# Mutating a nanobody against CheW

The target is the chemotaxis protein CheW from Spirochaetota.

Target sequence: MDALNKYLFFSVSNDLYCIPIMIVREIIRYEKITPMRDADNYLKGVINLRGKIIPIIDMRLKFGIEAKEYDDRTVFIIVDINGDKEVYNVGIAVDSVSDVIDVNSNQIEKTPEVGFKLKTEYLKGIAKIKNQIAMIIDMNKIVKTEDIIELTN

Starting nanobody, numbered sequentially rather than by an antibody scheme: QVQLVESGGGVVQTGDSLMLSCTVSGHTFSEYSFGWFRQTPRKQREFVAAIYDVNDLRIYGNSVKGRFTVSRDNAKNMVYLRMNSLKPEDTAVYFCAVLVKGSFRYEPPESYDYWGQGTQVTVSS

A model of the two together, with the target as the first chain:
Amino acid sequence: MDALNKYLFFSVSNDLYCIPIMIVREIIRYEKITPMRDADNYLKGVINLRGKIIPIIDMRLKFGIEAKEYDDRTVFIIVDINGDKEVYNVGIAVDSVSDVIDVNSNQIEKTPEVGFKLKTEYLKGIAKIKNQIAMIIDMNKIVKTEDIIELTN
Amino acid sequence: QVQLVESGGGVVQTGDSLMLSCTVSGHTFSEYSFGWFRQTPRKQREFVAAIYDVNDLRIYGNSVKGRFTVSRDNAKNMVYLRMNSLKPEDTAVYFCAVLVKGSFRYEPPESYDYWGQGTQVTVSS
Repeated sequence: MDALNKYLFFSVSNDLYCIPIMIVREIIRYEKITPMRDADNYLKGVINLRGKIIPIIDMRLKFGIEAKEYDDRTVFIIVDINGDKEVYNVGIAVDSVSDVIDVNSNQIEKTPEVGFKLKTEYLKGIAKIKNQIAMIIDMNKIVKTEDIIELTN
Repeated sequence: QVQLVESGGGVVQTGDSLMLSCTVSGHTFSEYSFGWFRQTPRKQREFVAAIYDVNDLRIYGNSVKGRFTVSRDNAKNMVYLRMNSLKPEDTAVYFCAVLVKGSFRYEPPESYDYWGQGTQVTVSS
């Protein structure tokens, strides 16, 4: 399968991140979010995507980065999250998407112990691509399945 | 209904460049994503390249990355495939296809909704 080593690259506050393309369900332009008053600040609310209610996580707020008003470049990446019983869909709001690139195991390094402490709990590692560094996100650590169940039920 | 018509195919020599065009009918071209595929006799259609409506995200097959560039012109309802450094193994019928649904599960041919008729590209050694 050609997709096994492919990653979707995206930007949050000028930093480059990536996730395996195999967990990406859909990539859409910003849509108006229905807010959730009692949720954590990084959980902006939900959207209705063709009848399915999908929670949206703001990646700037999740990483503790300065908030930004959504604009026409803002992208929602809809991903599959593996729960105990079933697969759930969650959207992440990012500043932009840029590329789909092969990342082989020899291009992946462990997260450094120093310099990334605030965000390292969400990382699987670091990808080195053509003199650029992208942080590989573990989506299961970004969102806990019990939080998803409460929002979509 | 979306109609797609490829053009720009022909016979070229190894190392040459060629640009394929895809003319797309329809009211909402800017909202669609497009793919290029190729097929030789006796083989399944091979994914070549795609360009999505979101941030003009571009995806390339491993055999063509670095040599081919996909692009679009929303004002002209055109999708392009620029093919550089052509090799004999690039010889195939090239198809453009449109993706009108938001599903995104890697670029298998069955994900695409409408297809053009194809244009032949032949690369001589």

All structures and binding changes here are computed predictions, not measurements.

## CDR2 hydrophobic contacts

Round 1 is V54L, in the binder's CDR2. Predicted outcome: a large loss of affinity relative to the starting design. Val54 sits against a hydrophobic patch formed by target Ile27, Ile28 and Val75, whereas the leucine variant cannot be placed reliably. Leucine is also nonpolar but reaches farther, so the problem may be shape. The starting design remains the incumbent.

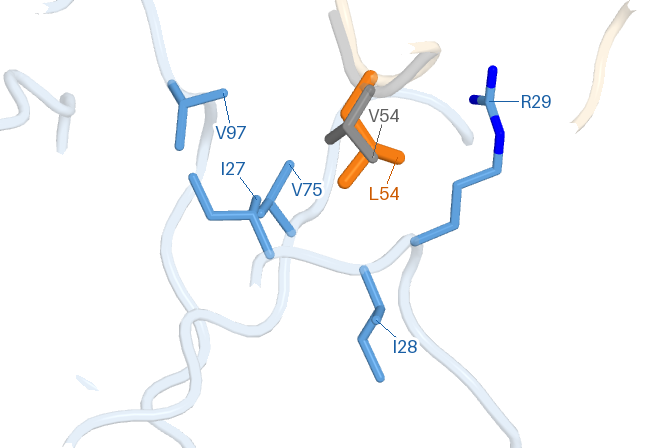
V54L beside target Ile27, Ile28 and Val75, with the old side chain in gray, the new one in orange and target residues in blue. The close-ups each come from a single predicted structure, whose polar contacts are dashed; the discussion ignores those that don't recur across predictions.

Round 2 models L57Y, also in CDR2, and it is predicted to impair binding severely. Leu57 lies against target Leu8, Asp99 and Val100; with tyrosine, no convincing complex emerges. A rigid ring with a polar tip may be hard to accommodate there.

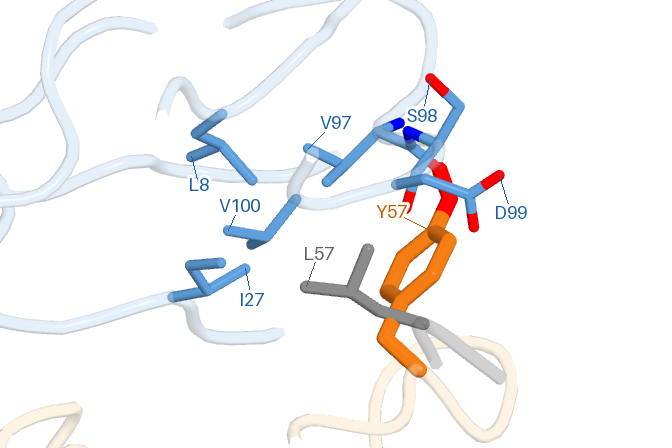
L57Y with target Leu8, Asp99 and Val100.

## The flanks of CDR3

After V100G in round 3, the binder is predicted to bind tighter. The binder's position 100, early in CDR3, makes no lasting target contact as either valine or glycine. Nearby, however, binder Gly102 gains a backbone hydrogen bond to target Glu26. Glycine's flexibility may let the loop settle against that target strand. V100G is carried forward.

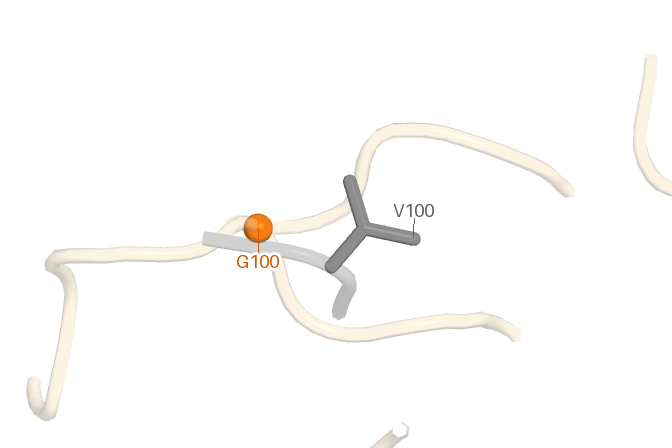
Binder V100G, with the old binder laid onto the new pose and no target residue close enough to draw.

With S111A in place for round 4, predicted binding is stronger than for the incumbent. The mutation removes a hydroxyl late in CDR3. Neither serine nor alanine engages the target consistently, so the contacts do not explain the gain. The incumbent now carries V100G and S111A.

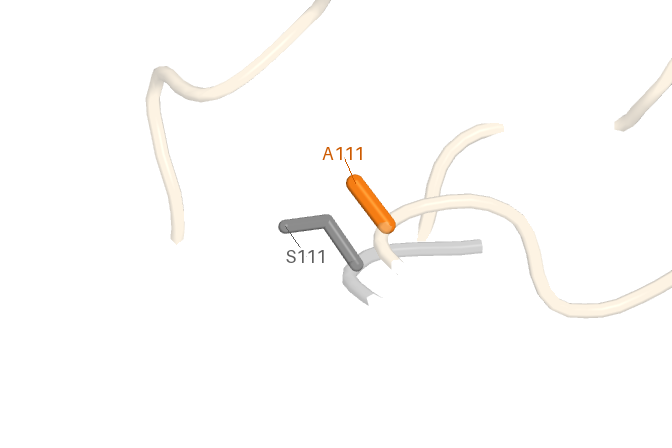
Binder S111A, with no target residue near enough to show.

## The CDR2 tip

Round 5 is V54T. Predicted outcome: a large drop in affinity. Threonine has nearly the shape of valine, yet the fit against target Ile27, Ile28 and Val75 gives way to an uncertain placement. Exchanging a methyl for a hydroxyl is plausibly costly because the polar group must shed water to enter a nonpolar patch. Val54 stays.

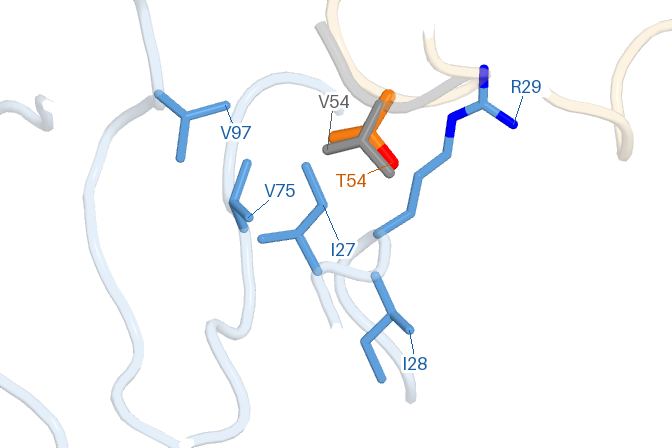
V54T laid onto the earlier design's pose, near target Ile27, Ile28 and Val75.

Round 6 models D53R together with N55K, and the pair is expected to weaken binding greatly. In the incumbent, Asp53 forms a salt bridge and a backbone hydrogen bond with target Arg29. Binder Asn55 hydrogen-bonds to the backbone of target Arg73 and Val97 and also rests against Val97. The variant has no dependable bound arrangement. Arginine facing Arg29 would replace attraction with repulsion, but this round cannot divide the loss between the two mutations.

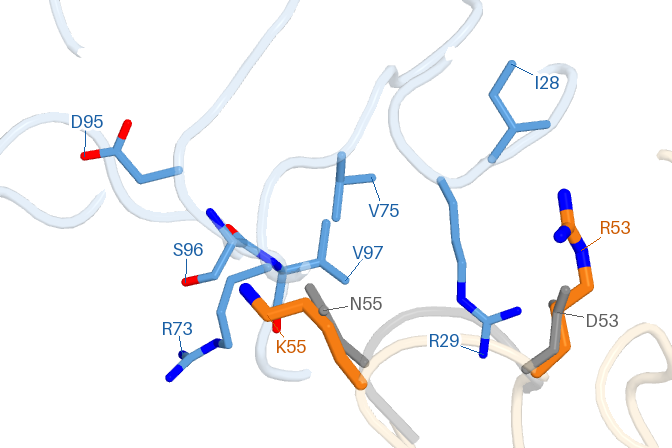
D53R and N55K laid onto the earlier design's pose, with target Arg29, Arg73 and Val97.

## CDR3 position 104 and the CDR1 edge

After F104L in round 7, the binder is predicted to bind more loosely. Phe104 covers target Ile21, Val24 and Ile27, while its backbone hydrogen-bonds to that of target Arg25. Leucine keeps this bond and touches Val24 and Arg25, but loses Ile21 and Ile27. The broad aromatic ring probably fills this nonpolar surface better, and Phe104 is retained.

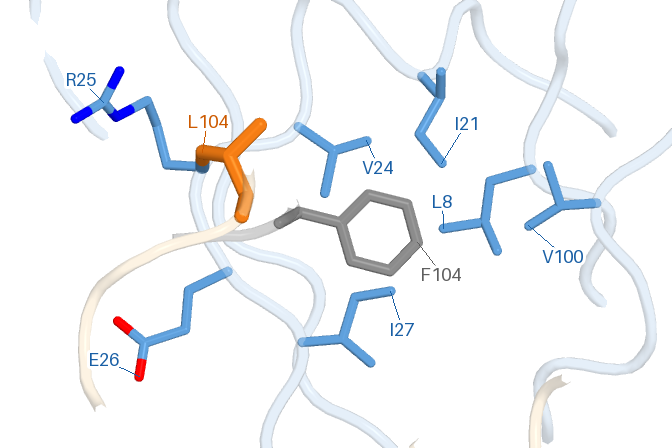
F104L among target Ile21, Val24, Arg25 and Ile27.

With S30R and F104L in place for round 8, computed binding is weaker than for the incumbent. Binder position 30, in CDR1, only grazes target Arg29 as either serine or arginine. This time Leu104 reaches target Ile21, Val24 and Ile27 but lacks the backbone bond to Arg25, and binder Tyr106 loses its contact with Ile21. Taken with round 7, this suggests that leucine struggles to maintain the packing and the hydrogen bond at once. The effect of S30R is not isolated.

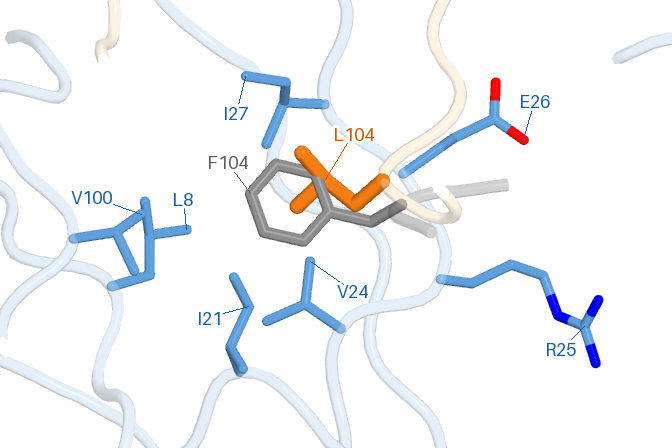
F104L in the round 8 variant, with target Ile21, Val24, Arg25 and Ile27.

## Around target Arg29 and Val97

Round 9 combines S30N and V54L. Predicted outcome: a large loss of affinity. Asn30 gives up serine's marginal contact with target Arg29. Leu54 retains the valine's partners, target Ile27, Ile28 and Val75, and adds Arg29, so touching more residues need not mean fitting better. Since V54L alone is very costly in round 1, it is the likelier cause. Neither mutation is kept.

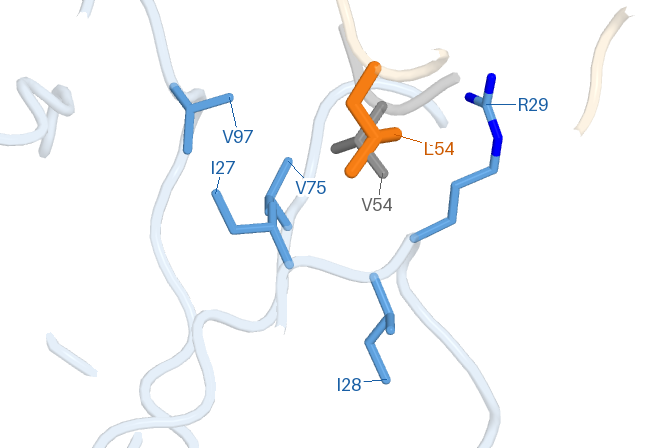
V54L in the round 9 variant, with target Ile27, Ile28, Arg29 and Val75.

Round 10 models D53G, which is predicted to impair binding sharply. Asp53 holds target Arg29 through a salt bridge and a backbone hydrogen bond, and the glycine variant finds no well-defined position on the target. Glycine removes the negative charge and may also loosen the loop. Both replacements tried here lack the carboxylate, which points to the charge pair as an anchor.

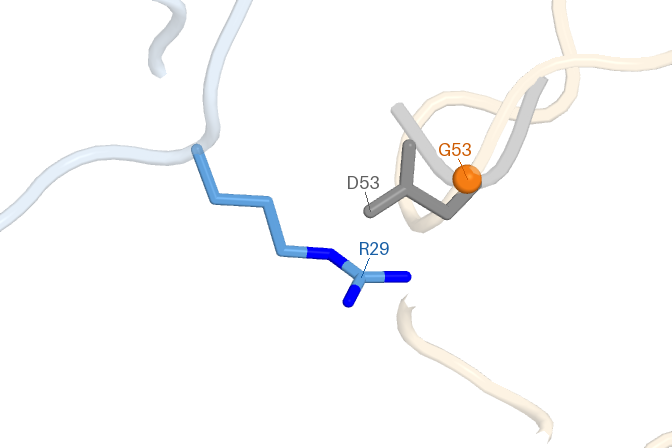
D53G laid onto the earlier design's pose, opposite target Arg29.

After V54F in round 11, the binder is expected to bind far more loosely. Valine nestles against target Ile27, Ile28 and Val75, but the phenylalanine variant yields no trustworthy complex. As with leucine, hydrophobicity does not seem to compensate for extra bulk at this site.

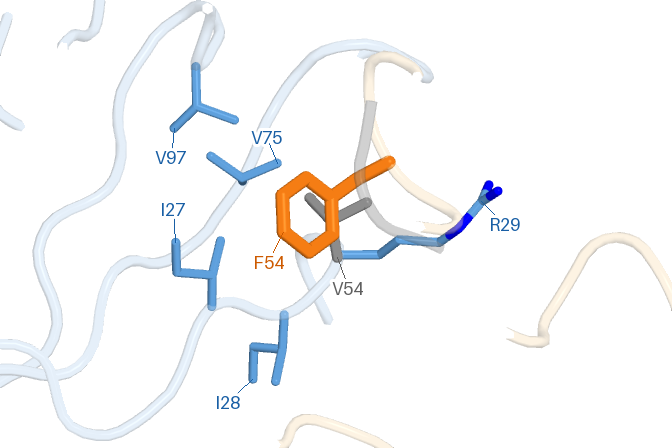
V54F facing target Ile27, Ile28 and Val75.

With N55K alone in place for round 12, predicted binding is much weaker than for the incumbent. Lysine still lies against target Arg73 and Val97, but asparagine's hydrogen bonds to their backbone are gone. The short amide probably offers a geometry that a long, charged side chain cannot reproduce. N55K is thus damaging in the model even without its round 6 partner.

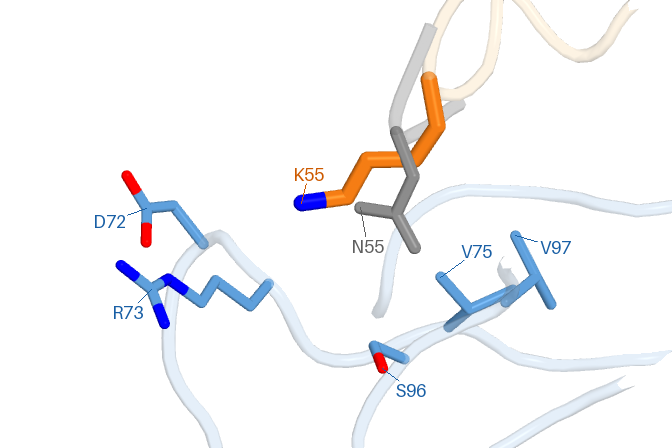
N55K near target Arg73, Ser96 and Val97.

## Side-chain packing across CDR2 and CDR3

Round 13 pairs L57R with Y106F. Predicted outcome: a steep loss of affinity. In the incumbent, Leu57 contacts target Leu8, Ser98, Asp99 and Val100, while Tyr106 in CDR3 leans on target Ile21. The variant's placement is too uncertain to assign contacts. Arginine may suit the partly nonpolar site poorly despite the nearby Asp99, but removing the tyrosine hydroxyl could also contribute.

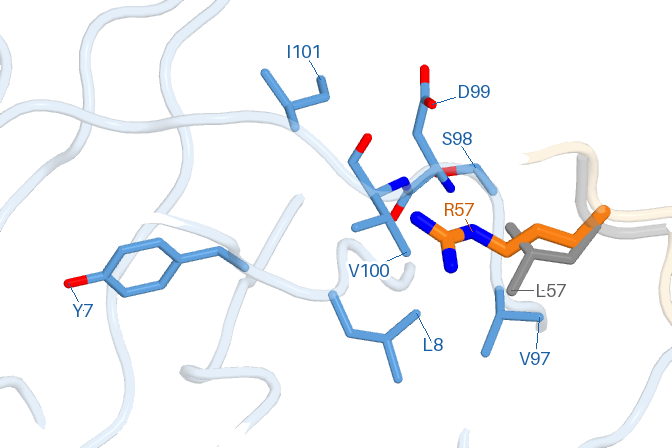
L57R laid onto the earlier design's pose, with target Leu8, Ser98, Asp99 and Val100.

Round 14 models F104V, and it is predicted to reduce binding. The ring's contacts with target Ile21, Val24 and Ile27 disappear, as does the backbone bond to Arg25, which valine merely brushes. Like leucine, this smaller aliphatic residue seems unable to stand in for the aromatic ring.

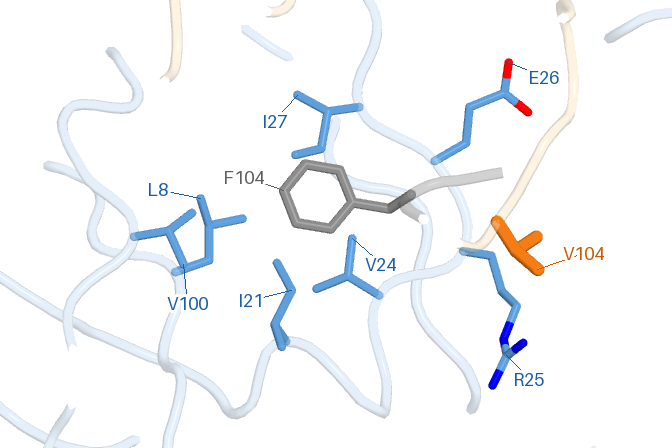
F104V with target Ile21, Val24, Arg25 and Ile27.

## CDR2 positions 52 to 55

After Y52H and N55L in round 15, the binder is predicted to hold the target less tightly. Histidine preserves tyrosine's contact with target Ile27. Leu55 still touches target Val97, but its side chain cannot hydrogen-bond to the backbone of Arg73 or Val97. The salt bridge between binder Asp53 and target Arg29 also disappears. These polar losses plausibly explain the decline, though neither mutation is tested alone.

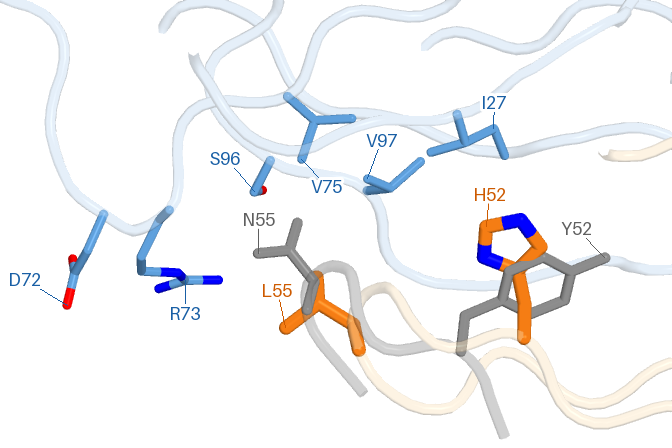
Y52H and N55L with target Ile27, Arg73 and Val97.

With N55T in place for round 16, binding is expected to be weaker than for the incumbent. Threonine only skims target Val97 and makes neither of asparagine's bonds to the target backbone. Binder Val54 picks up a contact with target Arg29, which does not make up the difference. Polarity alone seems insufficient at position 55, perhaps because the hydroxyl lacks the amide's reach.

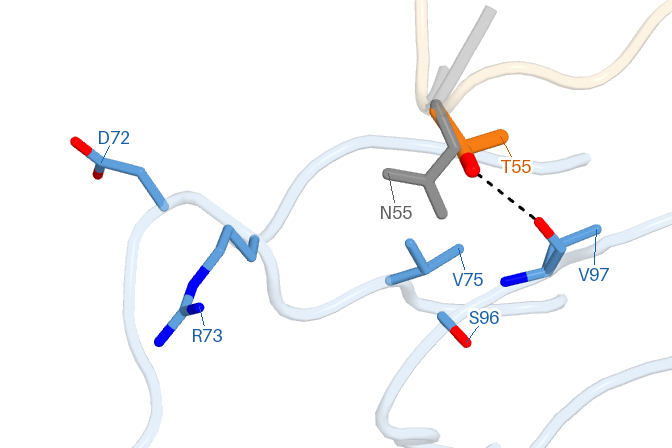
N55T beside target Arg73, Ser96 and Val97.

Round 17 is V54P. Predicted outcome: a loss of affinity, though a smaller one than for the other replacements of Val54. Proline keeps target Ile27 and Ile28 but loses Val75. Binder Asp53 loses its backbone hydrogen bond to target Arg29, while binder Asn55 gains packing against target Arg73. The compact, nonpolar ring may partly fit the patch while distorting the neighboring backbone. The incumbent is unchanged.

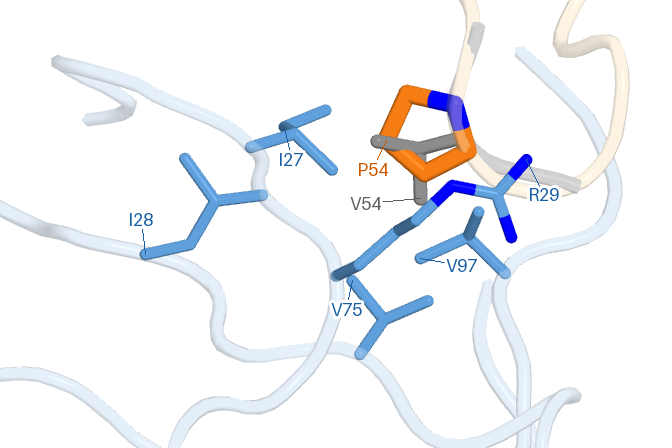
V54P against target Ile27, Ile28, Arg29 and Val75.

## The C-terminal side of CDR3

Round 18 models P108E with D113N, and the pair is predicted to enhance binding. Neither position has a persistent target contact before or after. Elsewhere, binder Val54 gains contact with target Arg29, binder Asn55 with target Ser96, and binder Gly102 forms a backbone-to-backbone hydrogen bond with target Ile27. Removing a proline and relocating a negative charge may help CDR3 seat itself, but neither mutation can be credited separately. Both are carried forward.

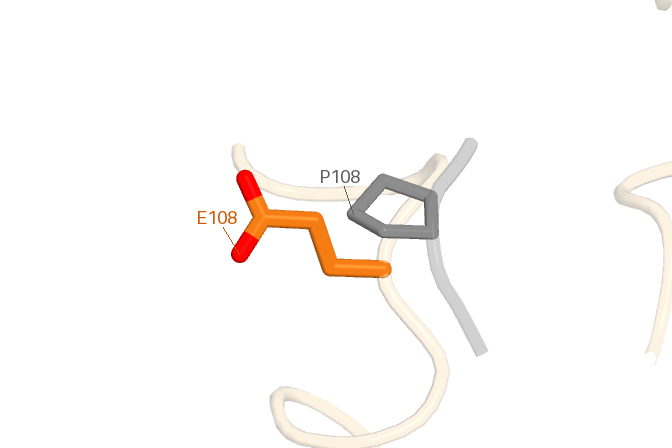
Binder P108E, with no target residue within drawing range.

## The assembled interface

The best design carries V100G, P108E, S111A and D113N. It is predicted to bind far more strongly than the starting nanobody, and its interface is modeled with confidence.

Final sequence: QVQLVESGGGVVQTGDSLMLSCTVSGHTFSEYSFGWFRQTPRKQREFVAAIYDVNDLRIYGNSVKGRFTVSRDNAKNMVYLRMNSLKPEDTAVYFCAVLGKGSFRYEEPEAYNYWGQGTQVTVSS

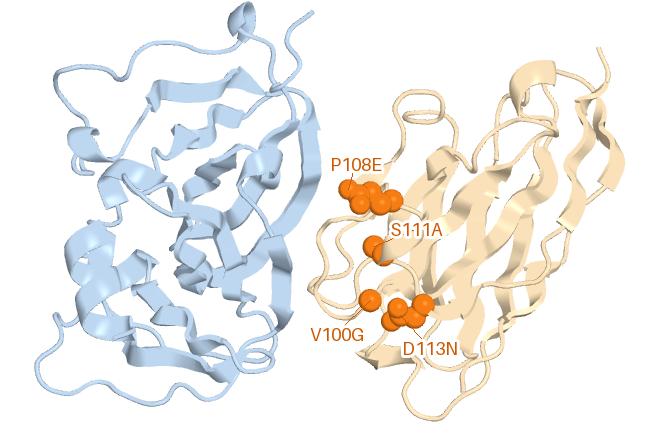
The whole final complex, with CheW in pale blue, the binder in pale orange and the side chains that differ from the start as orange spheres.

## What the predictions favor against CheW

The predicted gains all come from CDR3 positions that make no steady contact with CheW. Some coincide with new backbone hydrogen bonds from binder Gly102, which suggests that adjusting the loop around the existing contacts is more promising than replacing them. Supporting contacts run from binder Tyr52 to target Ile27, Tyr106 to Ile21, Ile59 to Val100, and framework Asn62 and Lys65 to Lys6 and the Val100 backbone, respectively. None of these is tested individually.

At the core, the predictions favor an acidic Asp53 opposite target Arg29 and a compact, nonpolar Val54 on target Ile27, Ile28 and Val75. They also favor the Asn55 amide for the backbone of target Arg73 and Val97, and an aliphatic Leu57 along target Val97 to Asp99. In CDR3, an aromatic Phe104 spans target Leu8, Ile21, Val24 and Ile27 while pairing with the Arg25 backbone.

On the binder, the predictions argue against removing the negative charge at 53, introducing bulk, polarity or proline at 54, replacing the amide at 55, placing tyrosine or possibly arginine at 57, and trading the ring at 104 for a smaller aliphatic side chain.